Client: What chemical problem does this site pose? My target is NrdI from an unclassified Caudoviricetes phage, and my binder is an antibody Fv.

Target: MKLLYFSLTGNSKKFAEKLDSSIVGEPIELNRDNCDDIKMDEEYVLVCGSYNTPHAIYNHVEKFFNNGNNLELCKGIIGSGNRNLNYQFLTTPKRLCSDFNLELIAGVELFGIKNEHLEVNKKLEELSNSSIIN

Starting design: VH: EVQLVESGGGLVQPGGSLRLSCAASGFDIDDYWMHWVRQAPGKGLEWVASIKTYTRRTSYADSVKGRFTISADTSKNTAYLQMNSLRAEDTAVYYCARFGQPYDPSLKPIPESYWGQGTLVTVSS VL: DIQMTQSPSSLSASVGDRVTITCRASQSISKRLAWYQQKPGKAPKLLIYSASNLQSGVPSRFSGSRSGTDFTLTISSLQPEDFATYYCQQDYGRRFTFGQGTKVEIK

Folding the sequences together gives this model.
Amino acid sequence: MKLLYFSLTGNSKKFAEKLDSSIVGEPIELNRDNCDDIKMDEEYVLVCGSYNTPHAIYNHVEKFFNNGNNLELCKGIIGSGNRNLNYQFLTTPKRLCSDFNLELIAGVELFGIKNEHLEVNKKLEELSNSSIIN
Amino acid sequence: EVQLVESGGGLVQPGGSLRLSCAASGFDIDDYWMHWVRQAPGKGLEWVASIKTYTRRTSYADSVKGRFTISADTSKNTAYLQMNSLRAEDTAVYYCARFGQPYDPSLKPIPESYWGQGTLVTVSS
Amino acid sequence: DIQMTQSPSSLSASVGDRVTITCRASQSISKRLAWYQQKPGKAPKLLIYSASNLQSGVPSRFSGSRSGTDFTLTISSLQPEDFATYYCQQDYGRRFTFGQGTKVEIK
Repeated sequence: MKLLYFSLTGNSKKFAEKLDSSIVGEPIELNRDNCDDIKMDEEYVLVCGSYNTPHAIYNHVEKFFNNGNNLELCKGIIGSGNRNLNYQFLTTPKRLCSDFNLELIAGVELFGIKNEHLEVNKKLEELSNSSIIN
Repeated sequence: EVQLVESGGGLVQPGGSLRLSCAASGFDIDDYWMHWVRQAPGKGLEWVASIKTYTRRTSYADSVKGRFTISADTSKNTAYLQMNSLRAEDTAVYYCARFGQPYDPSLKPIPESYWGQGTLVTVSS
Repeated sequence: DIQMTQSPSSLSASVGDRVTITCRASQSISKRLAWYQQKPGKAPKLLIYSASNLQSGVPSRFSGSRSGTDFTLTISSLQPEDFATYYCQQDYGRRFTFGQGTKVEIK
């Protein structure tokens, strides 16, 4: 199982780099320059920020989902955001999950804290084992 | 306040066509997955088709793919099911529904399930 | 296609009985499973979402559980209003298939 990230502020990148690489391997960057070019051939999880201006994350992730089998291989989304946004916290990850019927696996503040990383690693291990079983 | 009203059912011969409508009120269909689910007399529920109008994504059950088309008109807040090449096994009550969204656009976490009253389609010679 | 194999197809039970209905997915669907109740002439009613979460207004005698691709709906003490047909429904991805249904009848 692979790990992709889309990061505007660097927080989603930092969070992705702190995850257990034995579960998901090295993080792969998704960005505005490569969203049309990446075709996944194995299951993956997407980490993306929720800094909601001006739809750049959503539109480029949508382009990526329309490429090849990328949407069908997505196991879910991990959102990173700033709690100071209140009701806008995780808006973009949640909107993507709603619009593409994907699971929001976790939400973390900025690049996360130790307990959030441990919890996310556990969820990723469960998802990876579920794929192996069937 | 959320309401779904199906219409357009009736009697049709095999090979014929019908278009079902689902008029929605109390919400914007552009924001939700909309579904058609059918139930043949005395039988179970069968998912038929789904649409997310905002992303223009559609999906179909294998039993109807190539014959049925789901669509929506957001200006009328109405979803449609165009049914072509109808067969006897398509005889059913057709429900319009809104379900399967754990997160809505307003970021409320609890999914809700709304169904219309159903409209009967009978395919008989 | 994700096939949902529901069992039993029917059962007879008495008021007060513990009832268990199972549903098996043909592949992993995570927790993306709902349970519906349908009474004759009525639209389906959502009971359980995400495998184990009780919908608002649903009695606590209903519960759902998951073990891998096996899902269970349990009614801890059957009531007269619970005689109905029950469906599992997966919402993993963008194909929203139902199980065949389980009719719960009075004994």

Consultant: The site mixes charged and oily groups. Target D99 and E72 are acidic, L71 and F100 are hydrophobic, and N101 and the nearby backbone offer hydrogen bonds. A binder has to cover the oily parts while compensating the polar ones for the water they lose. Every structure and outcome here is computed, with no measurement behind it. Numbering runs sequentially along each chain, without an antibody scheme.

Client: What happens with VH Y54→D and R57→K, in CDR-H2?

Consultant: The mutant is predicted to bind far worse than the start. VH Y54 originally rests on target Y58 and R95, while VH R57 hydrogen-bonds to N66 and lies against L71 and F100. No reliable complex emerges for the mutant, so loss of that packing is only a plausible cause.

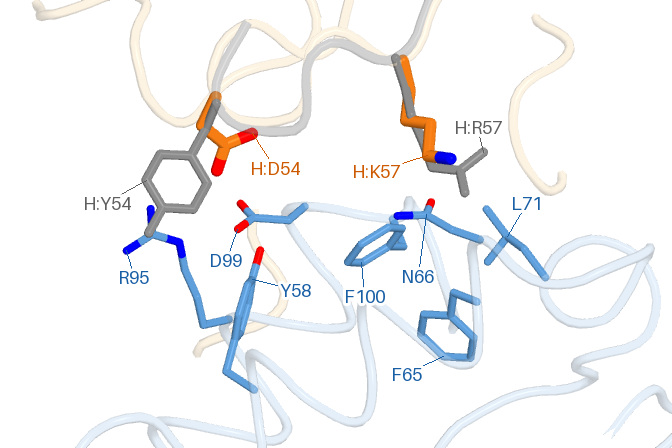
VH Y54→D and R57→K are overlaid on the earlier pose near target Y58, N66 and R95, with old side chains gray, new ones orange and target residues blue. Throughout, dashed lines are the polar contacts of just the one model drawn; the description keeps to bonds found in a majority of the models.

Client: And VH D31→G and Y103→A with VL Y92→R?

Consultant: The calculation strongly disfavors them, and the binding mode becomes uncertain. VH D31 and VL Y92 only graze the target, whereas VH Y103, in CDR-H3, contacts target L104 and bonds through its backbone to S98. Removing its ring may be the main cost, but nothing isolates it.

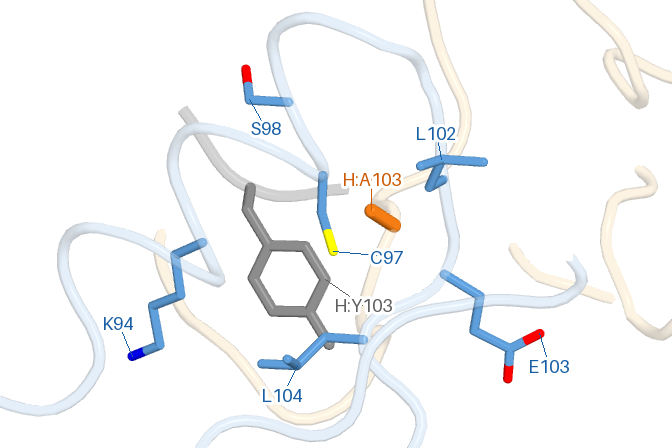
VH Y103→A is overlaid on the earlier pose beside target S98 and L104.

Client: What about VH T55→I with VL Y92→F?

Consultant: This pair is predicted to improve binding and becomes the running best. VH I55 covers target D99 and F100 as threonine does, and its greater hydrophobicity may suit the F100 ring. VL F92 gives up a faint contact with target K75. Hydrogen bonds from VH W33 and VL S28 also drop away, so the contacts explain the gain poorly.

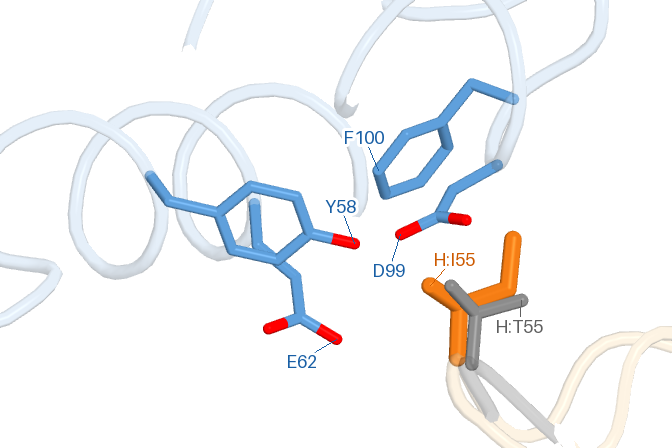
VH T55→I is shown with target D99 and F100.

Client: On that background, how do VH K52→M, VH Y54→F and VL S30→G fare?

Consultant: They are computed to be highly unfavorable, with no dependable pose. Methionine cannot keep the salt bridge from VH K52 to target D99, which is a likely cost. However, VH 54 also loses its hydroxyl near target Y58, and VL 30 its side chain near E103.

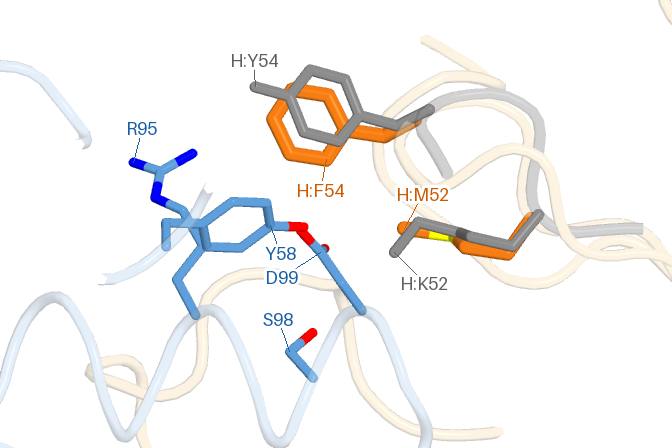
VH K52→M and Y54→F are overlaid on the earlier pose near target Y58 and D99.

Client: What of VH Y103→R with VL S28→T and R94→N?

Consultant: Binding is predicted to be much worse. In the running best, VL R94 in CDR-L3 reaches target L71, E72 and the F100 backbone, and VL S28 bonds to the S130 backbone. VH Y103 lies against target K94 and R95, where arginine could be repelled, though the mutant's placement is too uncertain to tell.

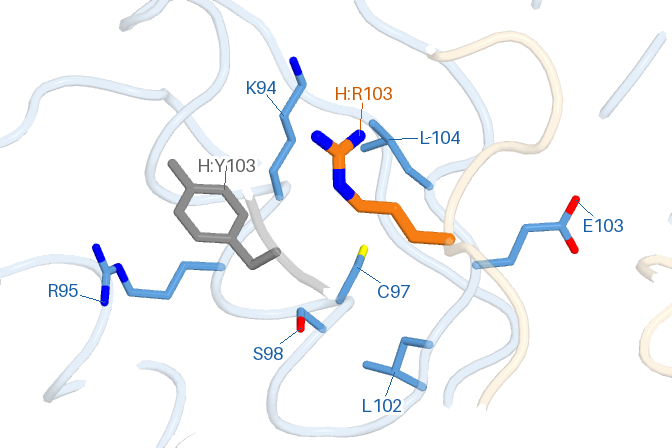
VH Y103→R is overlaid on the earlier pose near target K94, R95 and S98.

Client: And VL S30→D with R94→Q?

Consultant: Predicted binding is about unchanged, so neither is kept. VL Q94 loses the salt bridge to target E72 and only brushes L71 and F100, and some VH contacts disappear. In CDR-L1, VL D30 gains a salt bridge to target K75, and VL K31 one to E103. Gains and losses may cancel.

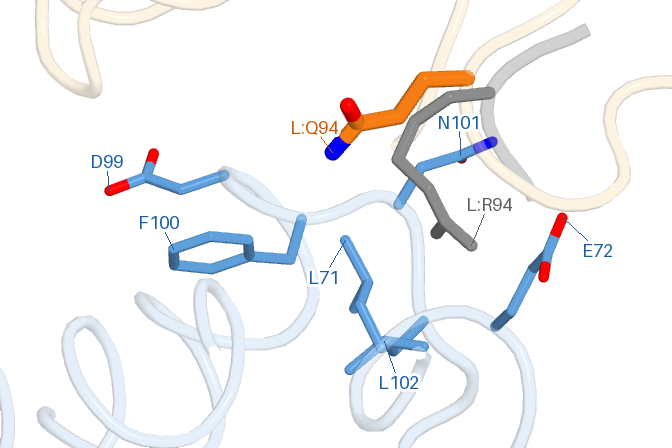
VL R94→Q is shown with target L71, E72 and F100.

Client: How about VL S28→H and S30→N?

Consultant: The calculation has no clear preference, and the running best stays. VL H28 trades a hydrogen bond to the target S130 backbone for packing on that residue. VL N30 skims target L127 where serine skims E103. Neither seems to add much.

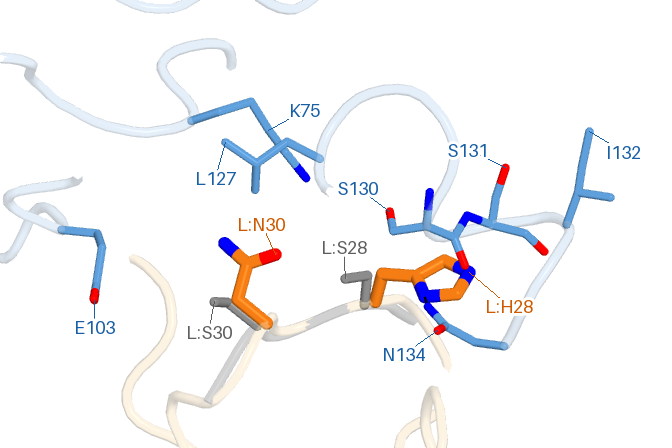
VL S28→H and S30→N are shown with target E103, L127 and S130.

Client: What do VH Y54→K and R57→Y do?

Consultant: The mutant is predicted to bind better, and both mutations carry forward. VH K54 leaves target Y58 to form a salt bridge with D99, despite the positive R95 nearby. VH Y57 gives up arginine's bonds to target F65 and N66, keeps L71 covered and donates a hydrogen bond to E72. VH W33 also settles against F100 and N101. Better pairing with the two acids plausibly helps.

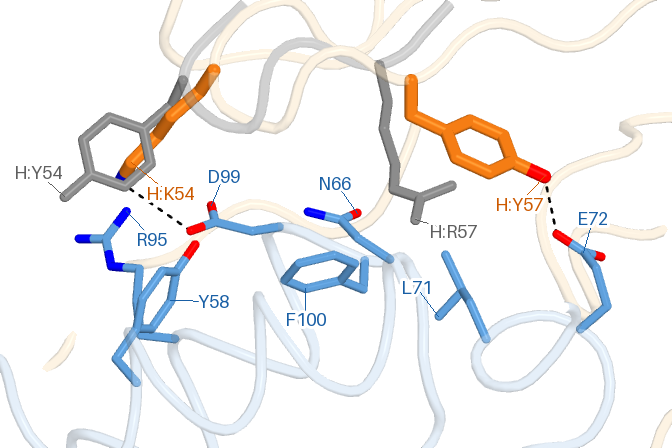
VH Y54→K and R57→Y are shown with target L71, E72, R95 and D99.

Client: And VL D91→L, G93→L and R94→W?

Consultant: These are predicted to impair binding severely, leaving no trustworthy pose. The backbones of VL D91 and G93 bond to target N101, and VL R94 pairs with E72 and bonds to the target backbone. Three bulky hydrophobic residues may crowd this polar network.

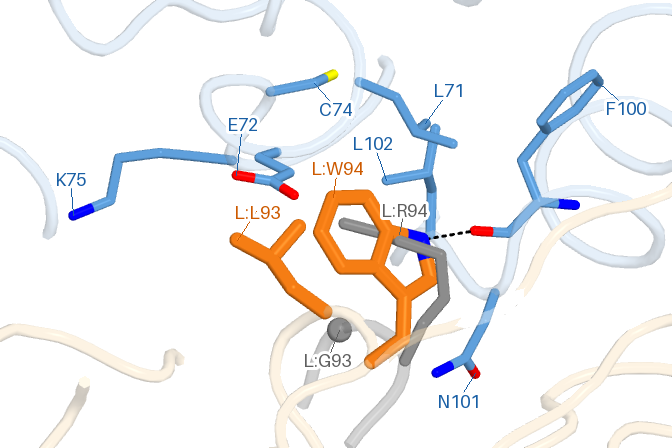
VL G93→L and R94→W are shown with target L71, E72 and N101.

Client: What about reverting VH I55→T while adding VH S106→Y?

Consultant: The calculation disfavors that. VH Y106 reaches target R83, F89, L90 and G107, where serine has no lasting contact. But VH T55 loses target F100, and VH K54 and W33 lose bonds to D99. The new patch apparently fails to repay losses at the center.

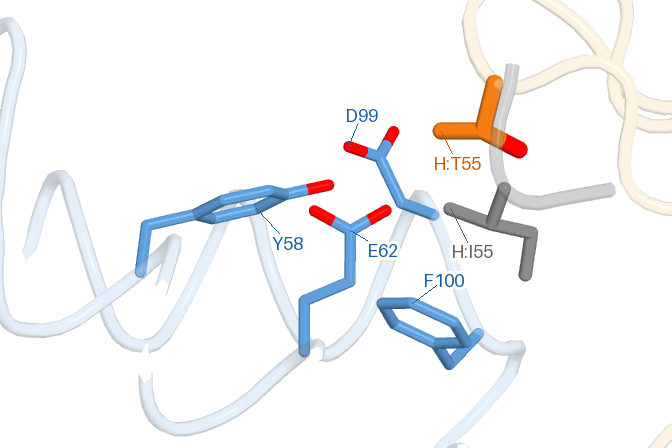
VH I55→T is shown with target D99 and F100.

Client: How do VL F92→M and R94→I compare?

Consultant: They are computed to be very unfavorable. VL M92 shifts from target I132 to K75. VL I94 still touches L71 and E72, but cannot make arginine's salt bridge or side-chain hydrogen bonds, and VH Y57 loses its bond to E72. This suggests that packing alone is insufficient there.

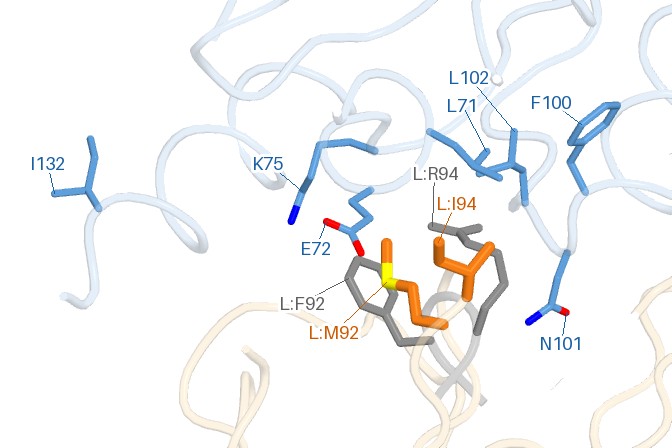
VL F92→M and R94→I are shown with target L71, E72, K75 and I132.

Client: And VL S30→I with R32→E?

Consultant: This mutant is predicted to bind far worse and has no well-defined complex. In the running best, VL S30 hydrogen-bonds to target E103 and VL R32 to N101. Glutamate cannot donate arginine's bond and may be repelled by E103.

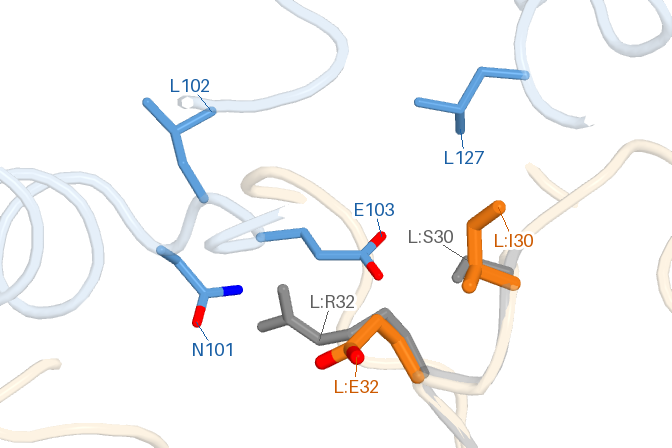
VL S30→I and R32→E are overlaid on the earlier pose near target N101 and E103.

Client: What follows from VH L107→S with VL S30→L and G93→T?

Consultant: The calculation favors the set, making it the running best. VL L30 exchanges serine's hydrogen bond for packing against target E103, E126 and L127. VL S28 gains a bond to E126, and VL F92 meets K75 and L127. VL T93 preserves the backbone bond to N101, while VH S107 just reaches target K94. Covering L127 is an attractive explanation, though the credit cannot be divided.

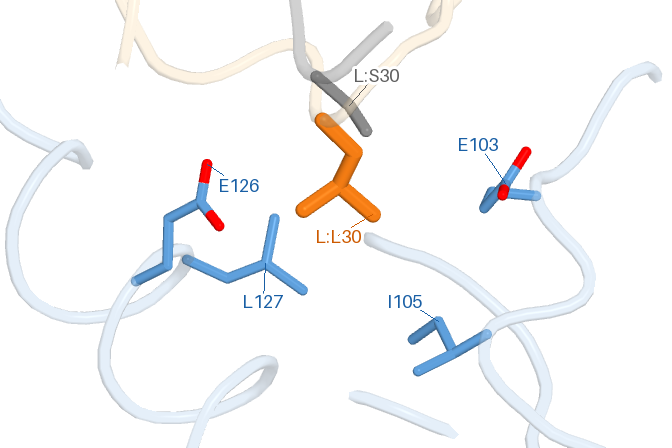
VL S30→L is shown with target E103, E126 and L127.

Client: What about VH W33→Y with Y57→R?

Consultant: They are predicted to impair binding and are dropped. In CDR-H1, VH Y33 retains target D99 and N101 but lacks tryptophan's packing on F100 and its bond to the S98 backbone. VH R57 regains F65, N66 and F100 while losing E72. Either loss could matter.

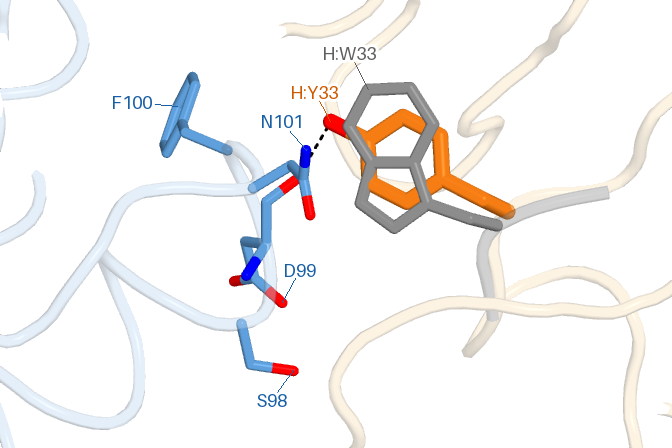
VH W33→Y is shown with target S98, D99, F100 and N101.

Client: And VH K52→Q, Q101→H and Y103→T?

Consultant: The calculation disfavors them heavily and yields no convincing pose. VH 52 loses the charge that pairs with target D99, and VH 103 the ring that rests on K94 and R95. The bonds from VH 101 and 103 to target S98 use the binder's backbone, but could suffer if the loop moves.

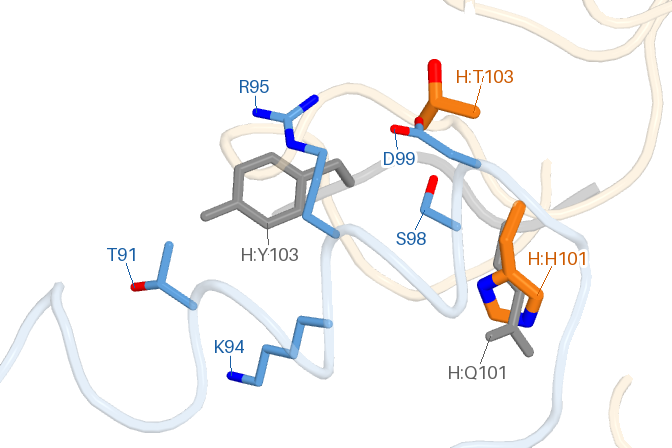
VH Q101→H and Y103→T are overlaid on the earlier pose near target K94, R95 and S98.

Client: How do VH Y103→F and VL R94→Q fare?

Consultant: They are computed to be favorable and are kept. VH F103 retains target K94, R95 and S98 and adds T91, so the hydroxyl looks dispensable. VL Q94 loses the E72 salt bridge and the L71 backbone bond, yet still lies against L71 and bonds to the F100 and N101 backbones, unlike in the earlier glutamine mutant. VL R32 gains a bond to the target L102 backbone.

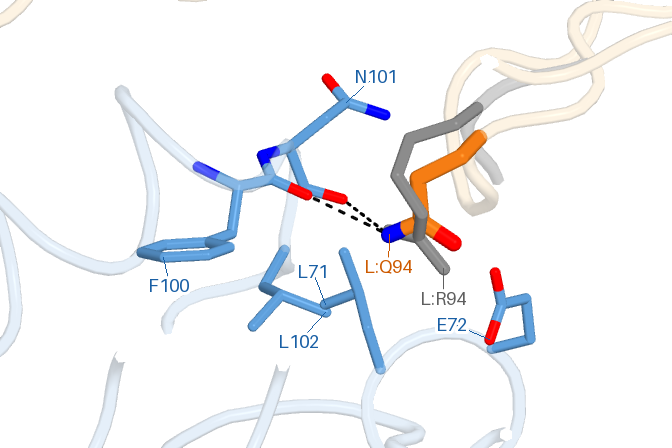
VL R94→Q is shown with target L71, E72, F100 and N101.

Client: Which design is best overall?

Consultant: That last mutant, which is predicted to bind far better than the start, with a confidently modelled interface. It carries VH Y54→K, T55→I, R57→Y, Y103→F and L107→S, plus VL S30→L, Y92→F, G93→T and R94→Q.

Final design: VH: EVQLVESGGGLVQPGGSLRLSCAASGFDIDDYWMHWVRQAPGKGLEWVASIKTKIRYTSYADSVKGRFTISADTSKNTAYLQMNSLRAEDTAVYYCARFGQPFDPSSKPIPESYWGQGTLVTVSS VL: DIQMTQSPSSLSASVGDRVTITCRASQSILKRLAWYQQKPGKAPKLLIYSASNLQSGVPSRFSGSRSGTDFTLTISSLQPEDFATYYCQQDFTQRFTFGQGTKVEIK

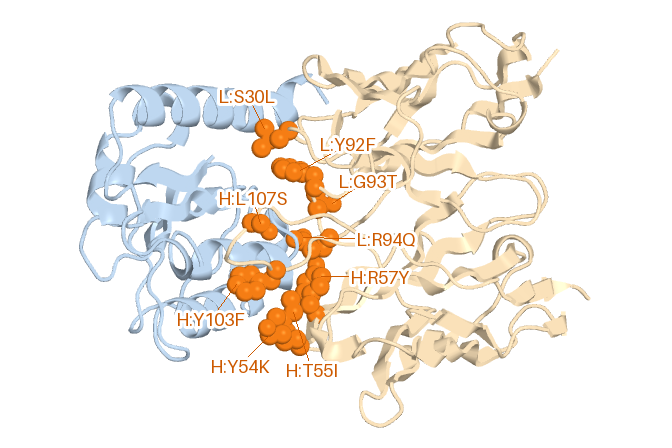
The final complex has the target in pale blue, the binder in pale orange and side chains that differ from the start as orange spheres.

Client: So what does this target want from a binder?

Consultant: Because mutations come in groups, preferences at single positions are inferences. The predictions favor an interface centered on target S98 through N101. That means lysines at VH 52 and 54 for D99, tryptophan at VH 33 and isoleucine at VH 55 over F100, and VL R32 and the CDR-L3 backbone bonding to N101.

Around that center, they favor tyrosine at VH 57 for target L71 and E72, an aromatic ring at VH 103 against K94 and R95, and hydrophobic residues at VL 30 and 92 near L127. VL 94 appears to need a long hydrogen-bond donor, with charge optional.

They disfavor mutants that neutralize VH 52, remove the ring at VH 103, make VL 32 acidic or put a hydrophobic residue at VL 94. Extra contacts at the edge seem a poor trade when those around target D99 and F100 are lost.